# Reading an antibody interface on an acyl carrier protein

How does an antibody hold a surface that mixes carboxylates, nonpolar side chains and exposed loop backbone? Each of these groups gives up water on binding and needs something in return: a positive charge or hydrogen-bond donor, a close-fitting nonpolar neighbour, or a well-aligned polar partner. Our target, an acyl carrier protein from Pseudomonas, poses this problem to an antibody Fv.

Target sequence: MATKTEIKALLASKYGIKEDDILDDTPLSDIMGSDNKLGSYIKDQFDVELSTGELEGASNVDDLAKLLT

Starting heavy and light chains: VH: QVHLVQSGSELKKPGASVKVSCKASGYTFTEHSIKWVRQAPGQGLEWMGWIQPLLGRIAYAQGFTGRFVFSLDTSVDTAFLEISSLKTEDTGIYYCATTEVYDDSGEVIYVNGLAVWGRGTLVTVSS VL: QSVLTQPPSASGTPGQSVNISCSGSSSNIGDKDVYWYQQLPGTAPKLLIYRNNKRPSGVPDRFSGSKSDTSASLAISGLRSEDEADYYCATLPSFRSPGLFGGGTKLTVL

Folding the sequences together gives this model.
């Protein structure tokens, strides 16, 4: 289980963005650019393995939280 | 359908300013950043930076942190690039671009590359 | 220094296949998804390949992309005269990274 707060903290840490600049609907593509390691980071941090299709289908933090709850 | 409509070509003298517009339609303007790309005559593509409408967040690539300013008018879904103190080496085509998202029978498809480009705005700076 | 290196030119004859390479490093190719753009003369760039190997709607399947840890490749089969264009590999900008374009490859169809 991962909270939105925990997800935002992960994104802030890995992608060098202030946590306060991450809203529920901030596009993941603007945070990550073309980085392909988010799945690894989620597995390391939350012990959840998301498929490529699930990750590609998530456009923002809100979508990602739905996948991790 | 997602469209980006850019303002027309500009002919300027050194020292002047120019403001290029990029009007978006066919999507919720805050969902995607607007990326700016420059192409000098006979040269390749060059990232200038981007602006995120939701956050108002701006990032400039190295070399574009001075005379180049991105801005928005969210009331008319328009992004702007302003170049001040124009130099002859600013001559080139300036593109805006964004991503595209569409729904395919219950599956959301994110084309997170720059699938949608404006036609480009030629800025010519000469004495 | 982050650089994506492409050959400045490539050529082929109608009906043949051509590959355009894009060389970099683990940090700018292996850890990233790679994008390809086609620029026909006098026009805006067009997205040809996204996320290494996916085609947007309207891009024919004779265009394909692949990558390894340090390089990417665009393959064009069944080469046609309308494929004569400049081709760019790229990584996308983010809050942290400005992104990269390769230097471009001018493809001539003879």
């Amino acid at each position: 289980m991962a909270t939105k707060t925990e997800i935002k903290a992960l994104l802030a840490s890995k992608y060098g963005i202030k946590e306060d600049d991450i809203l529920d609907d901030t596009p993941l593509s603007d945070i990550m650019g073309s980085d392909n390691k988010l799945g690894s980071y989620i597995k390391d941090q939350f012990d959840v393995e998301l498929s490529t299709g699930e990750l590609e289908g998530a456009s923002n933090v809100d979508d990602l939280a739905k996948l991790l709850t | 359908q997602v469209h980006l409509v850019q303002s027309g070509s500009e002919l300027k003298k050194p020292g002047a300013s120019v403001k290029v517009s990029c009007k978006a339609s066919g999507y919720t303007f805050t969902e995607h950043s607007i990326k700016w790309v420059r192409q000098a005559p006979g040269q390749g593509l060059e990232w200038m930076g981007w602006i995120q409408p939701l956050l108002g967040r701006i990032a400039y690539a190295q070399g574009f942190t001075g005379r180049f300013v991105f801005s928005l008018d969210t009331s008319v879904d328009t992004a702007f690039l302003e170049i001040s103190s124009l130099k002859t080496e600013d001559t080139g085509i300036y593109y805006c671009a964004t991503t595209e998202v569409y729904d395919d029978s219950g599956e959301v498809i994110y084309v997170n590359g720059l699938a949608v480009w404006g036609r480009g705005t030629l800025v010519t700076v000469s004495s | 220094q982050s650089v994506l290196t492409q050959p400045p030119s490539a050529s082929g004859t109608p009906g043949q296949s051509v590959n355009i390479s894009c060389s970099g490093s683990s940090s700018n190719i292996g850890d990233k998804d790679v994008y390809w753009y086609q620029q026909l003369p006098g026009t805006a760039p067009k997205l040809l390949i996204y996320r290494n190997n996916k085609r947007p709607s309207g891009v024919p399947d004779r265009f394909s992309g692949s990558k390894s840890d340090t390089s990417a490749s665009l393959a064009i089969s069944g080469l046609r005269s309308e494929d004569e264009a400049d081709y760019y590999c790229a990584t996308l900008p983010s809050f942290r990274s400005p992104g990269l374009f390769g230097g471009g490859t001018k493809l001539t169809v003879l």

Residues are numbered sequentially along each chain, not by an antibody convention, and binder residues are marked heavy or light. All structures are computed, and every effect comes from comparing modelled interfaces, with nothing measured. Each step is judged against the parent sequence, the best design up to that point.

## Step 1: light D33R

Problem: Light Asp33, in CDR-L1, hydrogen bonds through its backbone to target Ser34. What happens when arginine reverses its charge?

Solution: The substitution is predicted to impair binding severely, and the parent sequence stays. The model cannot place the variant reliably. A long, positive side chain may disturb the loop shape that presents this backbone.

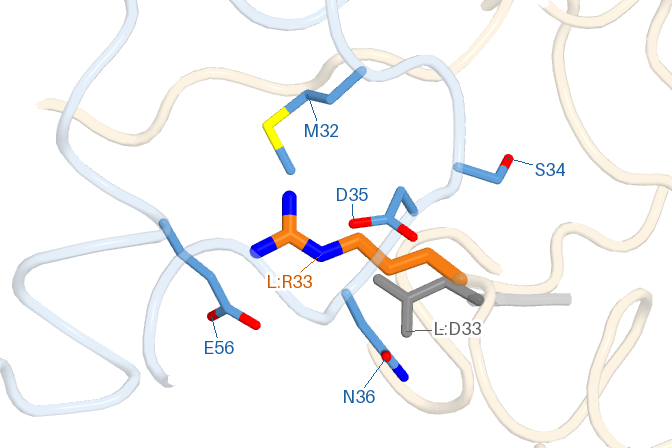
Light D33R is shown near target Ser34, Asp35 and Asn36, with the old side chain gray, the new one orange and target residues blue. Only one of the repeated predictions is pictured each time, with dashes for its possible hydrogen bonds; the description keeps to bonds found in a majority of the models.

## Step 2: heavy Q52Y

Problem: Heavy Gln52, in CDR-H2, hydrogen bonds to target Asp30. Can tyrosine do that job?

Solution: Tyrosine is predicted to impair binding and is dropped. The resulting pose is uncertain. Although tyrosine can donate a hydrogen bond, its rigid ring probably holds the donor in a less useful place.

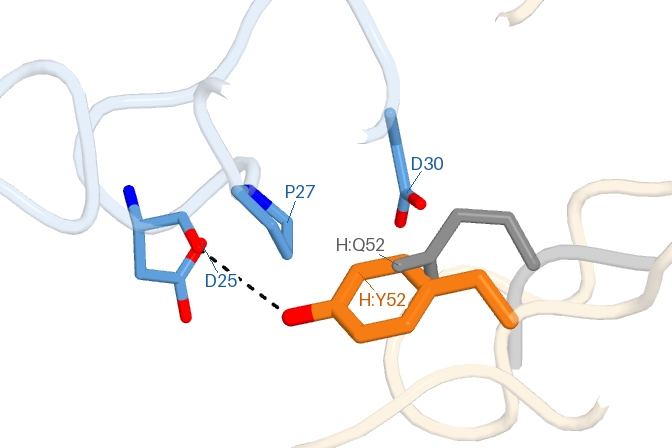
Heavy Q52Y is shown with target Asp25, Pro27 and Asp30.

## Step 3: light L92Q

Problem: Light Leu92, in CDR-L3, rests against target Gly33 and Ser34, and its backbone hydrogen bonds to Ser34. How does glutamine fare here?

Solution: Predicted binding falls sharply, so leucine remains. No dependable complex emerges, but a plausible cost is a polar amide sitting where a nonpolar side chain packs.

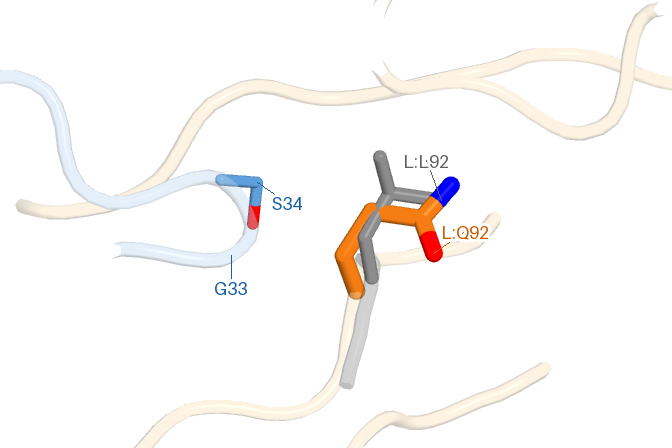
Light L92Q, laid onto the parent's pose, is shown with target Gly33 and Ser34.

## Step 4: light F95G

Problem: Light Phe95, in CDR-L3, lies against target Ile17, Thr26, Asp30 and Ile31, with a backbone hydrogen bond to Asp30. What follows if only the backbone remains?

Solution: Glycine is predicted to impair binding greatly and is set aside. The model settles on no clear arrangement. Removing the ring likely empties a nonpolar contact and loosens the loop.

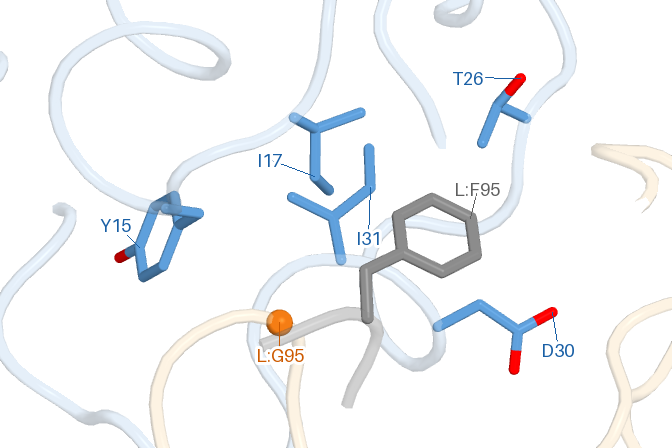
Light F95G is shown with target Ile17, Thr26, Asp30 and Ile31.

## Step 5: light K32R

Problem: Light Lys32, in CDR-L1, touches target Ser34 and makes a backbone hydrogen bond to Asn36. Is arginine interchangeable with it?

Solution: A large loss of binding is predicted, and the parent sequence stands. The variant's placement is unreliable. Since the charge is unchanged, arginine's longer reach and broad tip are the likelier difficulty.

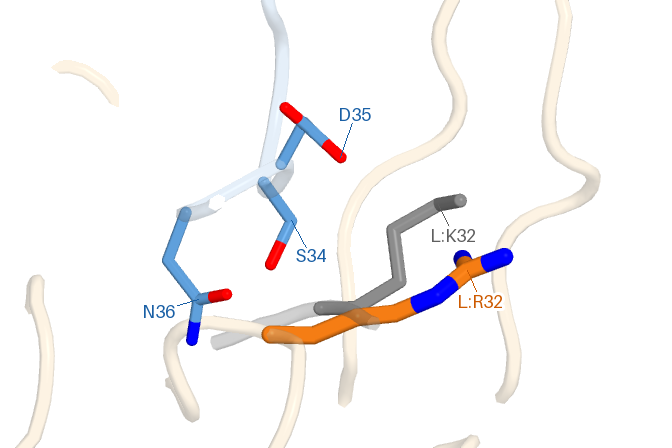
Light K32R is shown with target Ser34, Asp35 and Asn36.

## Step 6: heavy Q52Y and heavy V108I

Problem: Tyrosine again replaces heavy Gln52, the partner of target Asp30. Heavy Val108, in CDR-H3, has no steady target contact and becomes isoleucine. What does the pair do?

Solution: Together they are predicted to impair binding heavily, and neither is kept. The loss exceeds that from Q52Y alone, so V108I may add to it, but without a trustworthy pose the contacts cannot say how.

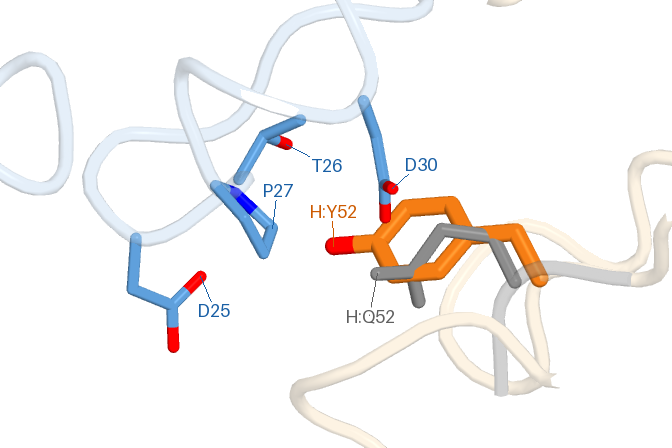
Heavy Q52Y is shown with target Asp25, Thr26, Pro27 and Asp30.

## Step 7: light D33R and light L92I

Problem: Light Asp33 and light Leu92 both hydrogen bond through their backbones to target Ser34. What if they become arginine and isoleucine together?

Solution: The pair is predicted to impair binding and is discarded. The loss is milder than with D33R alone, hinting that isoleucine offsets some of it, although the geometry remains unresolved.

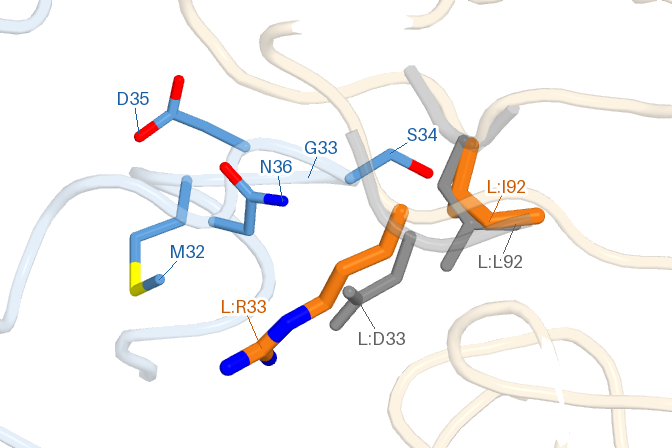
Light D33R and L92I are shown with the target stretch from Met32 to Asn36.

## Step 8: heavy L55F and light T91A

Problem: Heavy Leu55, in CDR-H2, contacts target Asp21 and Leu23, while light Thr91, in CDR-L3, only grazes Ser34. What comes of enlarging the first and trimming the second?

Solution: Predicted binding is much weaker, so both are left behind. The model gives no firm docking. The ring could crowd the target, or alanine could undermine its own loop, and this step cannot separate the two.

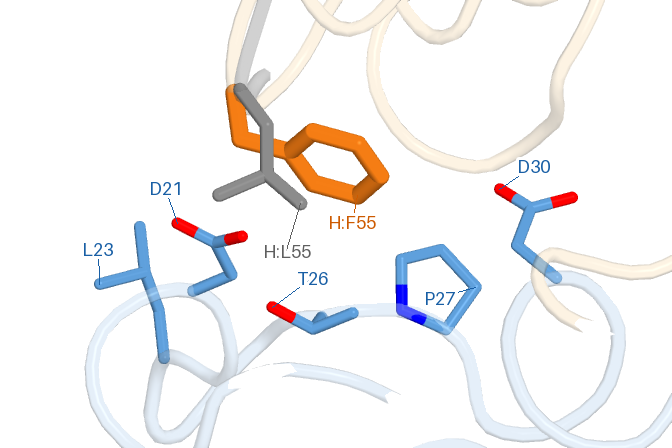
Heavy L55F is shown with target Asp21, Leu23 and Thr26.

## Step 9: heavy S33N

Problem: Heavy Ser33, in CDR-H1, hydrogen bonds to target Asp30. Can asparagine take its place?

Solution: Asparagine is predicted to impair binding strongly, and serine stays. The pose is in doubt. With heavy Lys35 and Gln52 also meeting Asp30, there may be room only for a small donor.

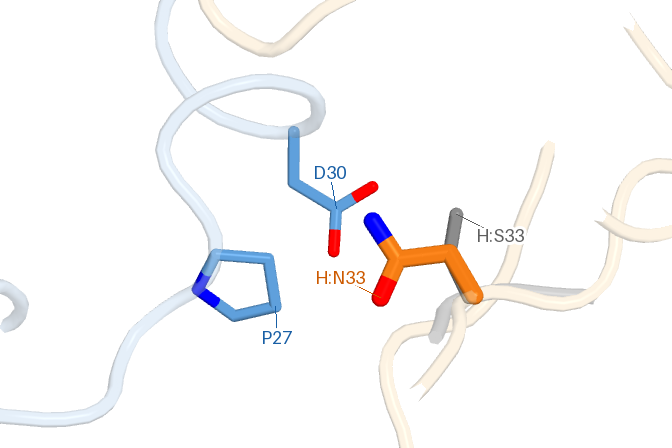
Heavy S33N, laid onto the parent's pose, is shown with target Pro27 and Asp30.

## Step 10: light R96I

Problem: Light Arg96, in CDR-L3, leans on target Tyr15 and Gly16. What does uncharged isoleucine do there?

Solution: It is predicted to improve binding and enters the parent sequence. Isoleucine touches the same residues, while light Tyr35 loses contact with target Ser34. Arginine has no salt bridge here, so a nonpolar side chain probably supplies the packing without the cost of partly burying a charge.

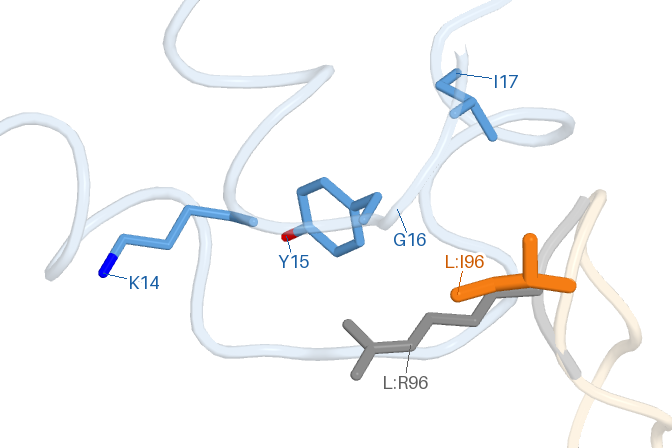
Light R96I is shown with target Lys14, Tyr15, Gly16 and Ile17.

## Step 11: heavy E31R and light L92I

Problem: Heavy Glu31, in CDR-H1, just brushes target Pro27, and light Leu92 sits on Gly33 and Ser34. How do arginine and isoleucine, respectively, compare?

Solution: The combination is predicted to improve binding, and both substitutions carry forward. Heavy Arg31 forms a salt bridge with target Asp25. Light Ile92 preserves leucine's contacts and adds a backbone-to-backbone hydrogen bond with Ser34. Elsewhere, heavy Leu55 reaches target Thr26, and light Arg51 loses a salt bridge with Glu56. Charge matching and better backbone alignment could both contribute, so neither gets sole credit.

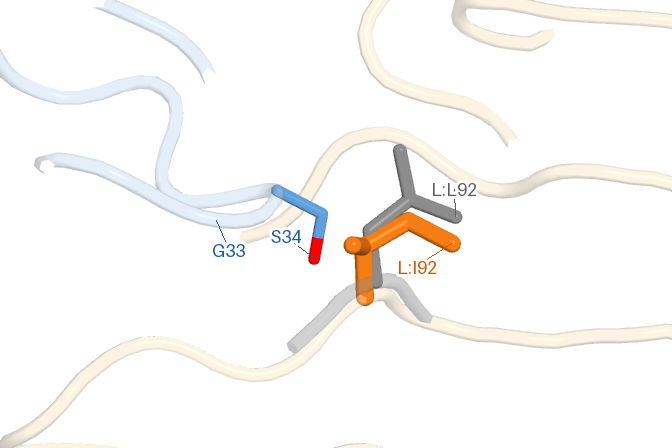
Light L92I is shown with target Gly33 and Ser34.

## Step 12: light G30H

Problem: Light Gly30, in CDR-L1, makes a backbone hydrogen bond to target Asn36. What does adding a histidine side chain do?

Solution: Histidine is predicted to impair binding, so glycine stays. The hydrogen bond survives and histidine gains nothing new, while heavy Leu55 slips off target Thr26. These contacts explain little; the loop may prefer glycine's conformational freedom.

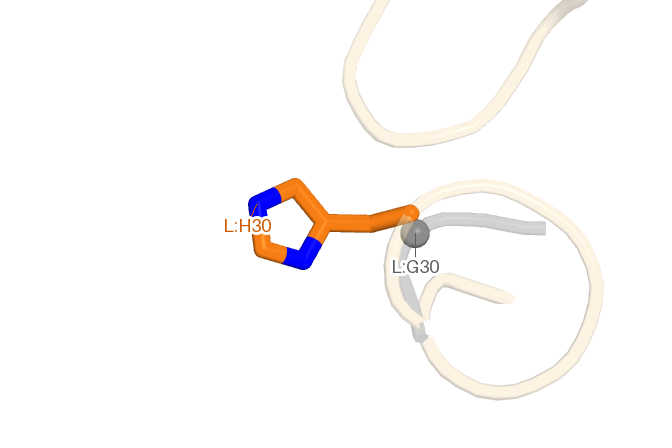
Light G30H is shown, with no target residue close enough to be drawn.

## Step 13: heavy R31Y

Problem: Heavy Arg31 now forms a salt bridge with target Asp25. How does tyrosine compare?

Solution: The exchange is predicted to impair binding, and arginine remains. Tyrosine loses the salt bridge and only skims target Pro27, much as glutamate did. This suggests that a positive charge reaching Asp25 is useful in itself.

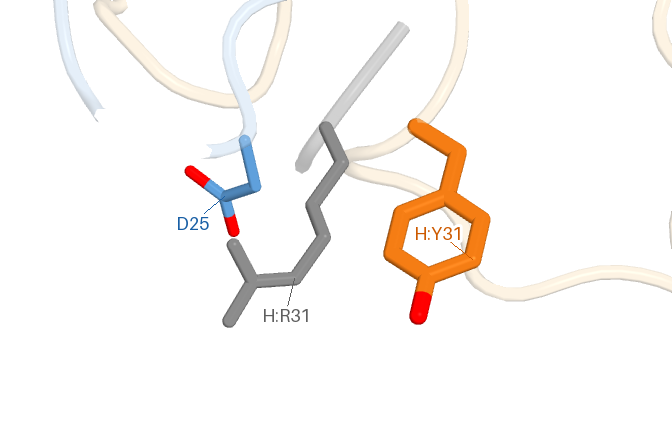
Heavy R31Y is shown with target Asp25.

## Step 14: light F95L

Problem: In the current parent sequence, light Phe95 packs against target Ile17. Can leucine serve instead?

Solution: Predicted binding declines, and phenylalanine is retained. Leucine still touches Ile17, and heavy Arg57 gains a salt bridge with target Asp21. The smaller side chain presumably covers the nonpolar surface less fully than the ring.

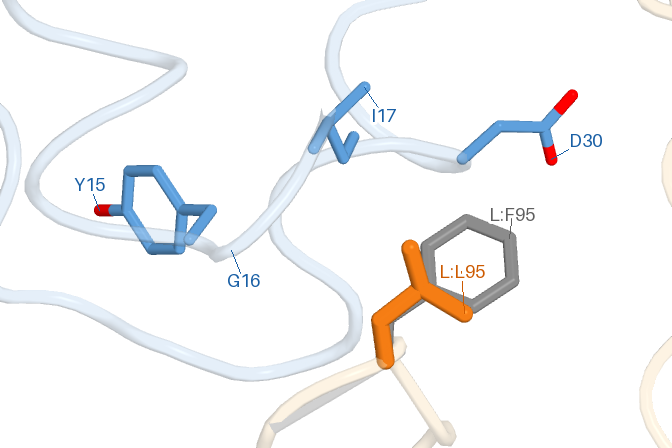
Light F95L is shown with target Tyr15, Gly16, Ile17 and Asp30.

## Step 15: light F95H

Problem: Histidine offers a different ring for light Phe95's contact with target Ile17. What is the effect?

Solution: It is predicted to impair binding substantially and is not adopted. Histidine still meets Ile17, and heavy Arg57 bridges to target Asp21. Heavy Leu55 trades target Thr26 for Leu23, and heavy Trp50 loses its contact with Asp30. Taken with glycine and leucine, this suggests that the position wants both bulk and hydrophobicity.

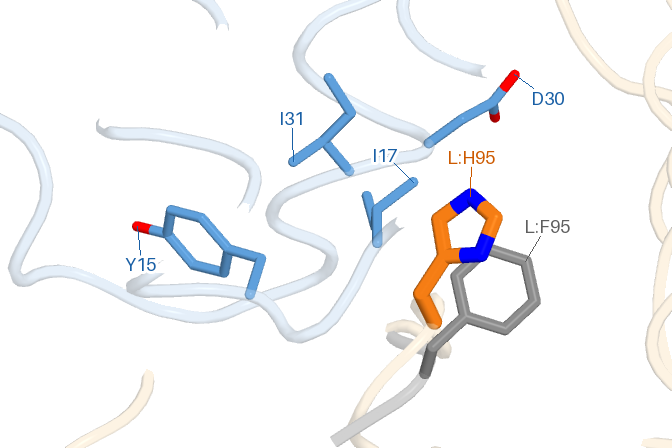
Light F95H is shown with target Tyr15, Ile17, Asp30 and Ile31.

## Step 16: light K32H

Problem: Light Lys32 touches target Ser34 and hydrogen bonds through its backbone to Asn36. What changes with histidine?

Solution: Histidine is predicted to improve binding and joins the parent sequence. It still packs against Ser34, and in place of the Asn36 bond it hydrogen bonds to Ser34 and the backbone of Asp35. A compact polar ring seems to fit this loop better than the long side chains of lysine or arginine.

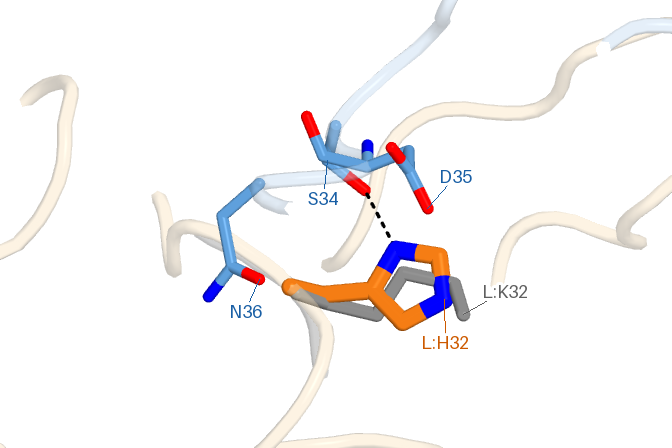
Light K32H is shown with target Ser34, Asp35 and Asn36.

## Step 17: heavy R57F

Problem: Heavy Arg57, in CDR-H2, now hydrogen bonds to the backbone of target Gly16. What happens with phenylalanine?

Solution: Predicted binding is essentially unchanged, and the parent sequence is kept. Phenylalanine makes no steady target contact, and heavy Trp50 no longer touches target Asp30. Arginine's partner varies between models, so its interactions may contribute little.

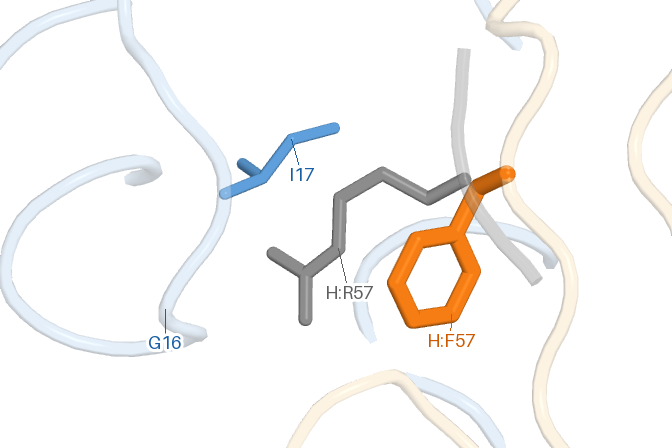
Heavy R57F is shown with target Gly16 and Ile17.

## What this target wants

The best design carries heavy E31R with light K32H, L92I and R96I. It is predicted to bind far better than the starting design, and its interface is modelled with confidence.

Final heavy and light chains: VH: QVHLVQSGSELKKPGASVKVSCKASGYTFTRHSIKWVRQAPGQGLEWMGWIQPLLGRIAYAQGFTGRFVFSLDTSVDTAFLEISSLKTEDTGIYYCATTEVYDDSGEVIYVNGLAVWGRGTLVTVSS VL: QSVLTQPPSASGTPGQSVNISCSGSSSNIGDHDVYWYQQLPGTAPKLLIYRNNKRPSGVPDRFSGSKSDTSASLAISGLRSEDEADYYCATIPSFISPGLFGGGTKLTVL

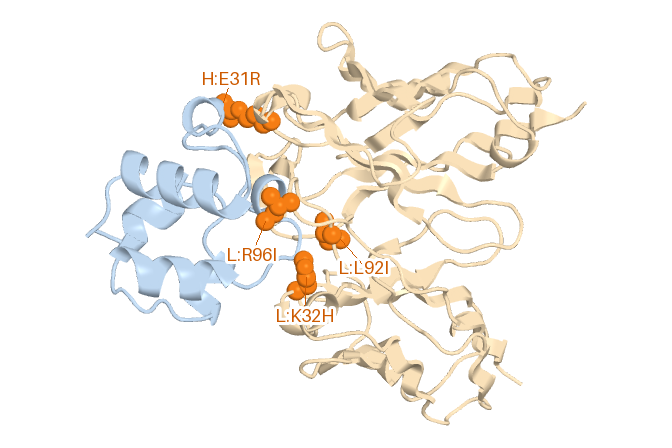
The final complex is shown with the target pale blue, the binder pale orange and the side chains that differ from the start as orange spheres.

At the target's carboxylates, the predictions favor well-placed donors and positive charges. Asp30 is held by heavy Ser33, Lys35 and Gln52, with heavy Trp50 alongside, and larger replacements for the serine or glutamine are disfavored. Asp25 pairs with heavy Arg31, and Glu56 with light Lys54.

At the nonpolar patch, they favor hydrophobic side chains: a full phenylalanine ring at light 95 against target Ile17, and isoleucine at light 96 against Tyr15.

Along the target loop from Gly33 to Asn36, they favor preserving the backbone hydrogen bonds of light Gly30, Asp31, Asp33 and Ile92, with a compact histidine at light 32. Avoid arginine at light 32 or 33, glutamine at light 92, and histidine at light 30 or 95. Even on this acidic target, positive charge appears most useful where it can reach a specific carboxylate.